The binder, a nanobody, covers a surface formed by a short strand and neighbouring helices of a bacterial type II toxin-antitoxin toxin of the RelE/ParE family. Leucines and valines form a hydrophobic patch there, with charged side chains nearby. All structures and binding outcomes here are inferred by computation, not observed.

Target sequence: MYKIEYLPCALDDLKEIAGYIMDKLDNPIAAENLVKEIVEKVDLLSDFPYSAPCYMPIKSLTHEYRKLLVKNYFIFYKVNETEKTVTVARIIYARRNIGTLLENT

Starting nanobody: EVQLVESGGGLVQPGGSLRLSCAASGFISNVYSIGWFRQAPGQEREFVAWISMFDDRTYYSDSAKGRFTISRDNAKNTVYLQMNSLKPEDTGVYFCAKLFVYLRSPRFADSWGQGTQVTVSS

Numbering runs sequentially along each chain rather than by an antibody scheme. Every swap is in the binder and is compared with the parent, the best design so far. The starting nanobody is the parent until a variant comes out ahead.

## Round 1: Val31Tyr

Val31Tyr, in CDR1, comes out behind in the prediction. Val31 sits against target Tyr6, Leu11 and Val39, and the variant has no reliable modelled pose. An aromatic ring may be too large for this hydrophobic site.

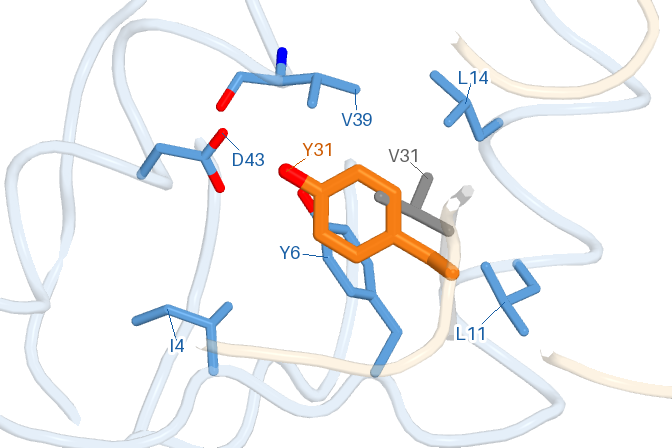
Val31Tyr laid onto the parent's pose, with the old side chain gray, the new one orange and target residues, including Tyr6, Leu11 and Val39, blue. Dashes in these pictures mark polar contacts in a single prediction; a bond that most other predictions lack is treated as absent in the text.

## Round 2: Asn30Phe

The prediction puts Asn30Phe, also in CDR1, behind the parent. Asn30 touches target Tyr6 and hydrogen-bonds to its backbone. A phenylalanine side chain cannot form such a bond, which may explain the variant's uncertain placement.

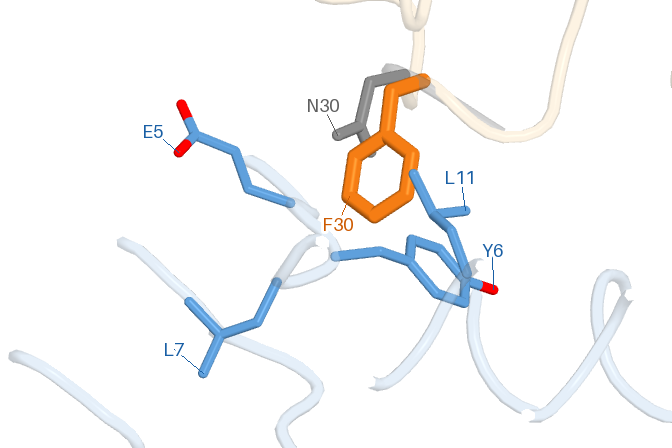
Asn30Phe overlaid on the parent's pose, near target Glu5 and Tyr6.

## Round 3: Tyr32Phe/Leu103Thr

Tyr32Phe/Leu103Thr, spanning CDR1 and CDR3, comes out behind. Tyr32 contacts target Val39 and hydrogen-bonds to Asp43, while binder Leu103 lies against target Glu32 and Val35. The swaps remove the tyrosine hydroxyl and shrink a hydrophobic side chain; either could account for the unsettled pose.

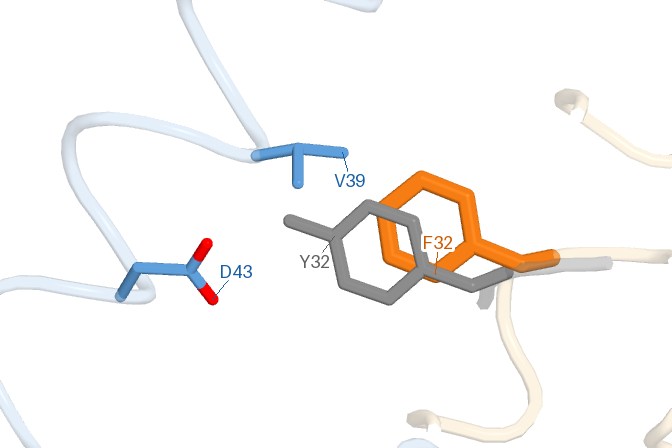
The Tyr32Phe swap beside target Val39 and Asp43.

## Round 4: Asn30Met

With Asn30Met, the design falls behind in the prediction and cannot be placed with confidence. Methionine is flexible but lacks asparagine's amide, again suggesting that the bond to the target's Tyr6 backbone matters.

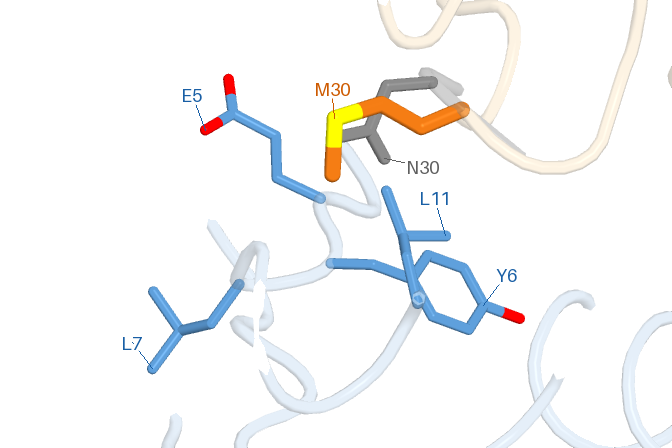
Asn30Met laid onto the parent's pose, near target Tyr6 and Leu7.

## Round 5: Tyr102Leu

Tyr102Leu, in CDR3, comes out level with the parent and is not kept. Leucine retains the contact with target Lys15 and trades Leu11 for Leu14, so an aliphatic side chain appears tolerable. Elsewhere, binder Asp110 approaches the like-charged target Glu40.

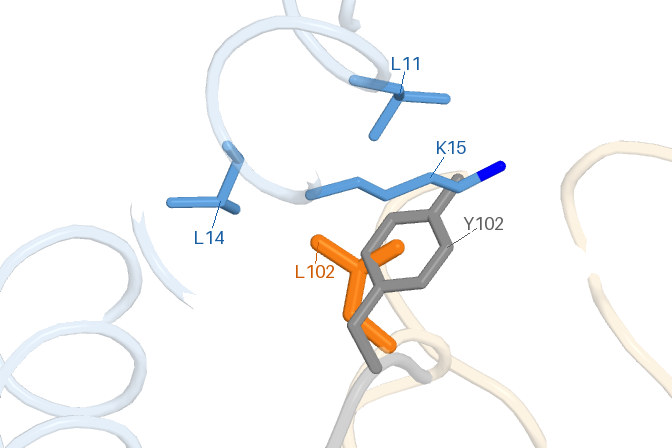
Tyr102Leu with target Leu11, Leu14 and Lys15.

## Round 6: Phe27Ile

The CDR1 swap Phe27Ile lands behind in the prediction. Phe27 rests against Lys3 on the target strand, and no dependable pose emerges with isoleucine. A flat ring may cover lysine's long aliphatic stem better than a branched chain does.

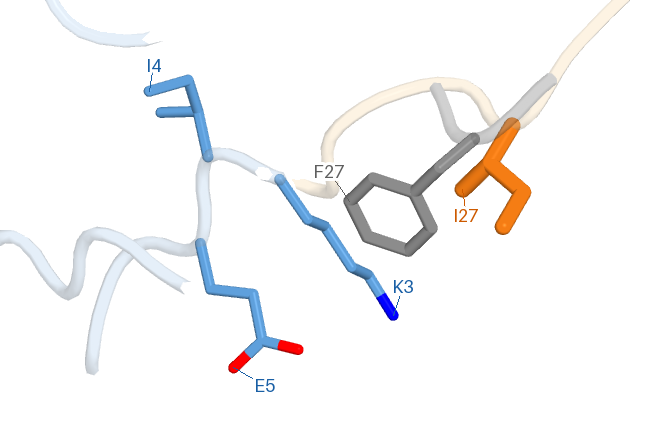
Phe27Ile beside target Lys3, Ile4 and Glu5.

## Round 7: Val31Leu/Phe100Glu

Val31Leu/Phe100Glu comes out behind, with its placement unresolved. Phe100, in CDR3, lies on target Lys36 and Val39. Glutamate would bring negative charge near target Glu40, and leucine could crowd the site Val31 fills, but this round cannot separate the two effects.

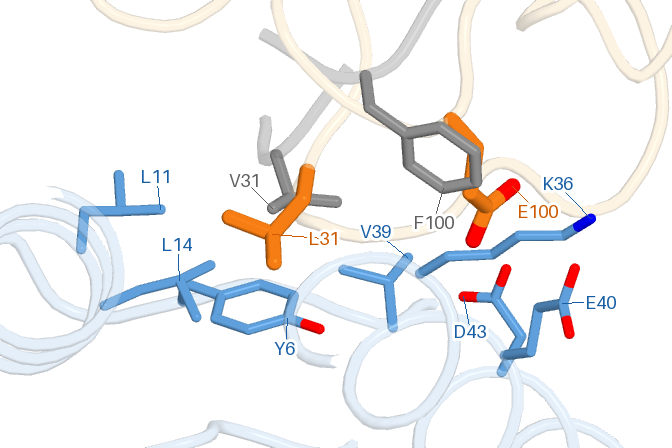
Val31Leu/Phe100Glu overlaid on the parent's pose, with target Leu11, Lys36, Val39 and Glu40.

## Round 8: Phe100Trp/Leu103Ile

The prediction places Phe100Trp/Leu103Ile about even with the parent, which stays. Tryptophan meets target Val35 instead of Lys36 and Val39, while isoleucine keeps target Glu32 and gives up Val35. This part of CDR3 seems to accept some rearrangement of hydrophobic bulk.

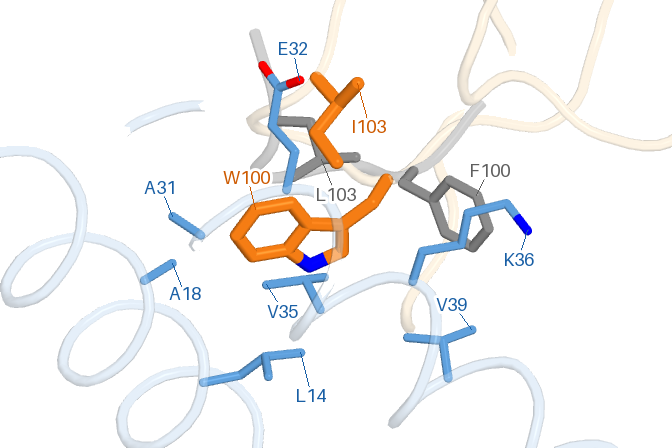
Phe100Trp/Leu103Ile with target Glu32, Val35, Lys36 and Val39.

## Round 9: Val31Ile

Val31Ile comes out behind in the prediction. Isoleucine keeps valine's branching and adds just one carbon, yet the model finds no convincing pose. The fit against target Tyr6, Leu11 and Val39 is probably tight.

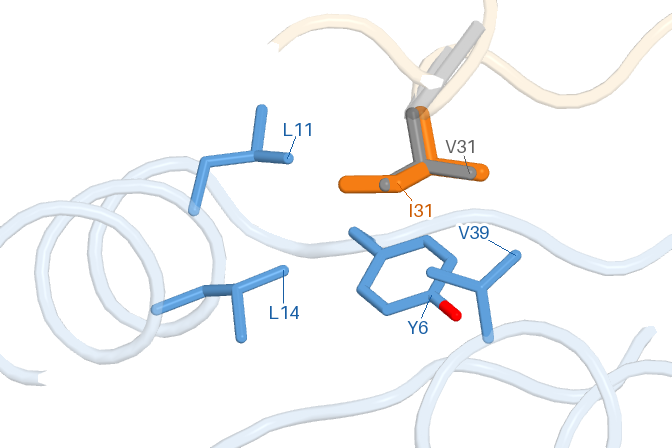
Val31Ile among target Tyr6, Leu11, Leu14 and Val39.

## Round 10: Val31Leu/Phe100Ile

Together, Val31Leu/Phe100Ile leave the design behind the parent, without a trustworthy pose. Both original residues touch target Val39. Both replacements are hydrophobic, so shape is the likelier problem, at one position or both.

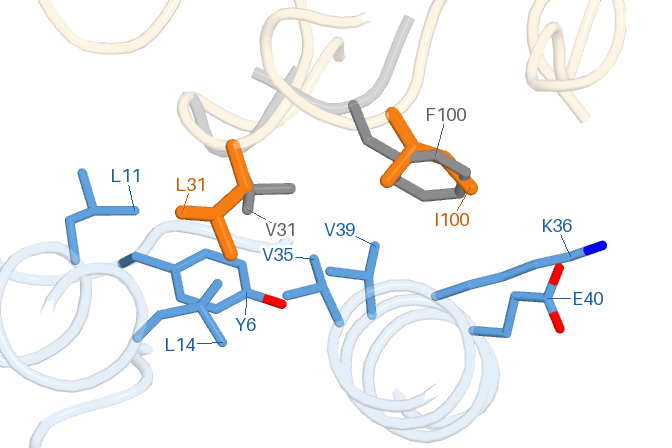
Val31Leu/Phe100Ile laid onto the parent's pose, near target Tyr6, Leu11, Lys36 and Val39.

## Round 11: Val31Leu

Val31Leu alone falls behind in the prediction and cannot be reliably placed. This swap could therefore explain rounds 7 and 10, leaving the effects of their position 100 swaps unknown. Every larger residue tried at position 31 loses, consistent with limited room between target Tyr6, Leu11 and Val39.

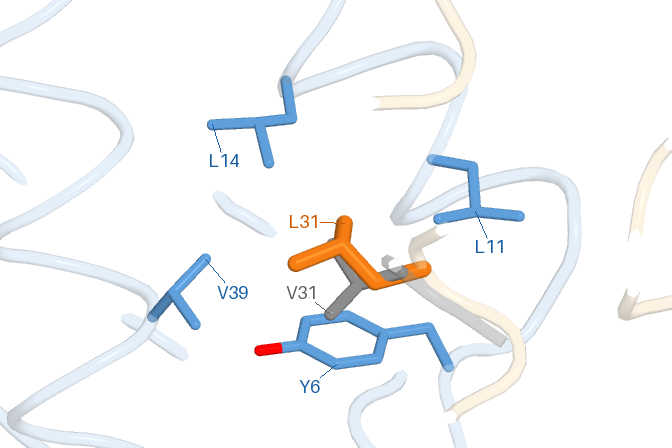
Val31Leu among target Tyr6, Leu11, Leu14 and Val39.

## Round 12: Asn30Pro

Asn30Pro comes out behind, and its pose is uncertain. Like phenylalanine and methionine, proline has no side-chain amide to offer the target's Tyr6 backbone. Its ring may also distort CDR1.

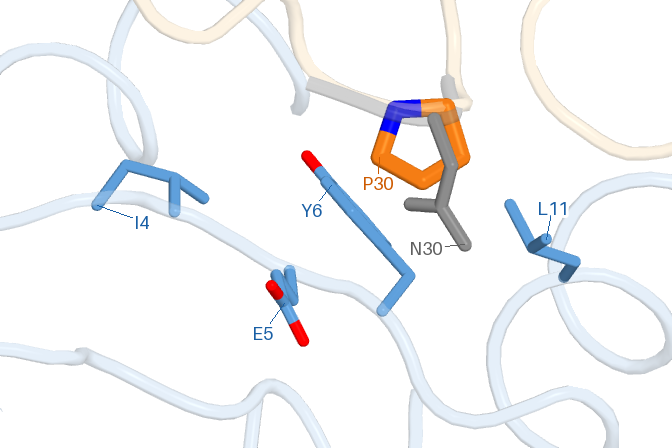
Asn30Pro overlaid on the parent's pose, beside target Ile4, Glu5 and Tyr6.

## Round 13: Phe100Tyr

Phe100Tyr comes out level in the prediction and is not carried forward. The ring stays on target Lys36 and Val39, and a hydrogen bond to Glu40 appears. The cost of stripping water from the polar groups may offset that bond.

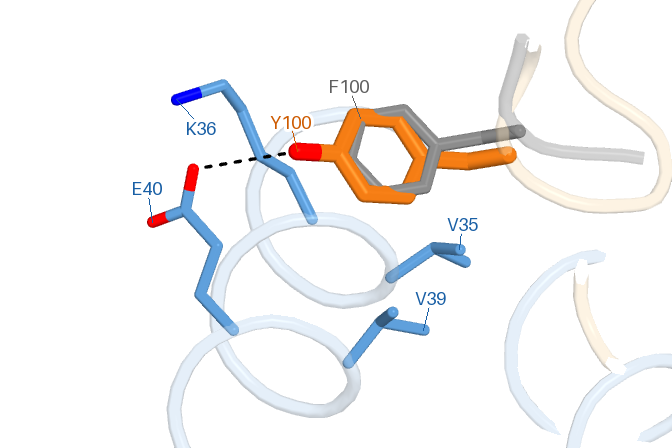
Phe100Tyr with target Lys36, Val39 and Glu40.

## Round 14: Ser29Trp/Phe108His

The prediction puts Ser29Trp/Phe108His behind, with no well-defined pose. Ser29, in CDR1, hydrogen-bonds to the backbone of target Ile4, and Phe108, in CDR3, leans on target Glu32. Tryptophan may crowd the strand and histidine offers a more polar ring, but neither swap is tested alone.

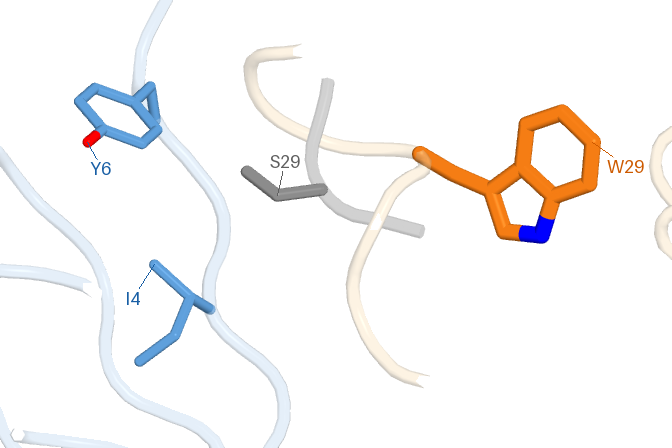
Ser29Trp laid onto the parent's pose, near target Ile4 and Tyr6.

## Round 15: Val101Pro

Val101Pro, in CDR3, comes out ahead in the prediction and becomes the parent. Val101 has no consistent contact with the target, whereas proline settles against target Val35 and Val39, perhaps also stiffening the loop in a suitable shape. Binder Phe27 gains contact with target Ile4, and binder Phe100 with target Glu40. These gains apparently outweigh binder Leu103 leaving Val35 and binder Arg57 nearing the like-charged target Lys15.

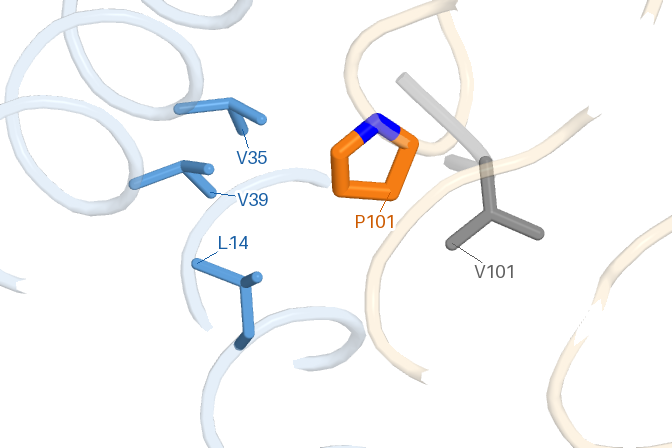
Val101Pro with target Leu14, Val35 and Val39.

## Round 16: Phe54Ile

Phe54Ile, in CDR2, falls far behind the new parent in the prediction. Phe54 covers target Pro8 and Leu11, and the variant has no credible placement. Aromatic rings stack well on proline, and isoleucine probably cannot supply the same broad face.

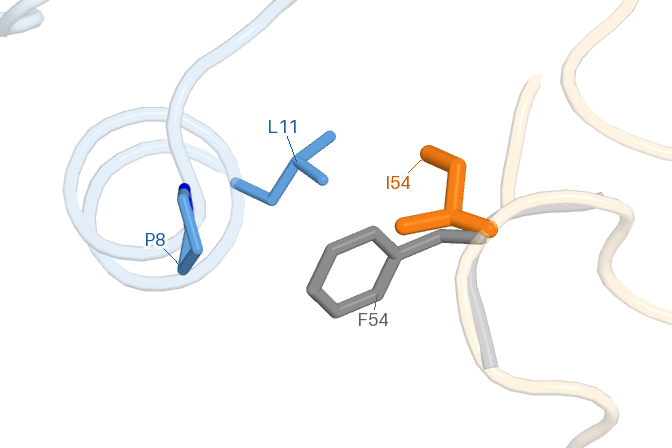
Phe54Ile overlaid on the parent's pose, beside target Pro8 and Leu11.

## Round 17: Arg57Lys/Leu103Ser

Arg57Lys/Leu103Ser comes out ahead, and both swaps are carried forward. In CDR3, serine replaces leucine's packing against target Glu32 with a hydrogen bond, a natural match for a carboxylate. In CDR2, lysine remains near target Lys15, so the like-charge pairing persists. The new bond is a plausible cause, but neither swap can be credited alone.

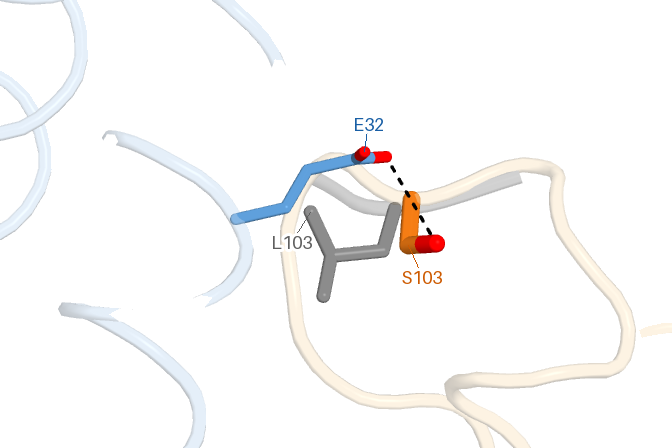
The Leu103Ser swap beside target Glu32.

## Round 18: Tyr102Phe

Tyr102Phe moves ahead in the prediction and is kept. In this parent, Tyr102 touches target Lys15 and Ala18; phenylalanine holds both and also reaches Leu14 and Val35. Without the hydroxyl, the ring may sit deeper in the hydrophobic patch. Leucine only draws level in round 5, so ring shape or the changed parent may also matter.

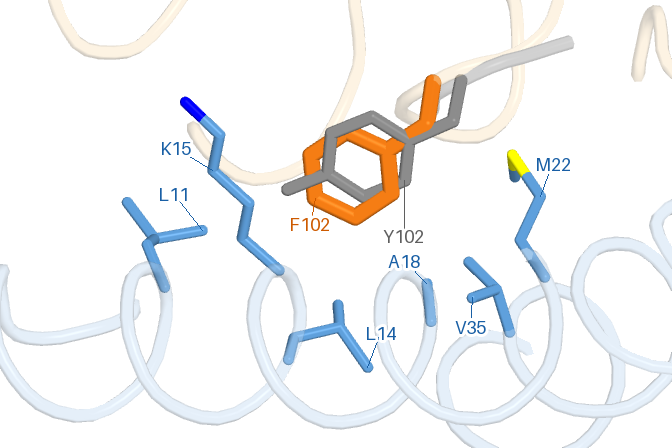
Tyr102Phe with target Leu14, Lys15, Ala18 and Val35.

## The resulting design

The best design carries Arg57Lys/Val101Pro/Tyr102Phe/Leu103Ser. It comes out far ahead of the start in the prediction, with a confidently modelled interface.

Final nanobody: EVQLVESGGGLVQPGGSLRLSCAASGFISNVYSIGWFRQAPGQEREFVAWISMFDDKTYYSDSAKGRFTISRDNAKNTVYLQMNSLKPEDTGVYFCAKLFPFSRSPRFADSWGQGTQVTVSS

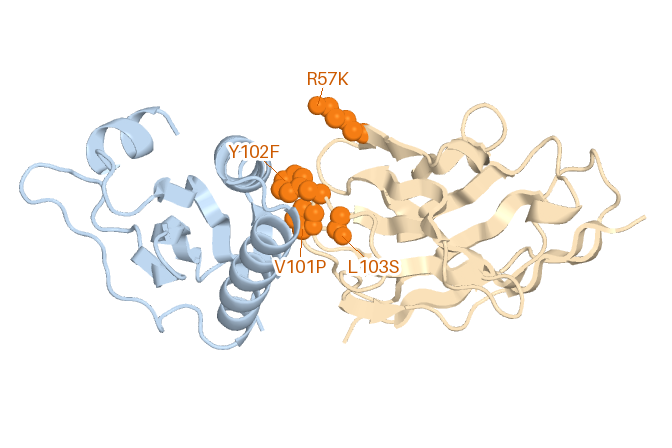
The whole final complex, with the target pale blue, the binder pale orange and side chains that differ from the start as orange spheres.

## What the target wants from a binder

Along the target strand, the predictions favor a ring at binder position 27 and small polar residues, Ser29 and Asn30, that bond to the backbone. On the hydrophobic patch, they favor valine at binder position 31, proline at 101, and phenylalanine at 54 and 102. Position 100 accepts phenylalanine or tyrosine, and tryptophan when paired with Ile103.

At the charged rim, binder Tyr32 hydrogen-bonds to target Asp43, while target Glu32 forms a salt bridge with binder Arg107 and touches binder Phe108. Ser103 is favored together with Lys57, although its bond to target Glu32 does not persist in the final model.

The predictions argue against enlarging Val31, replacing Asn30 with a nonpolar residue, or exchanging the ring for isoleucine at Phe27 and, above all, at Phe54.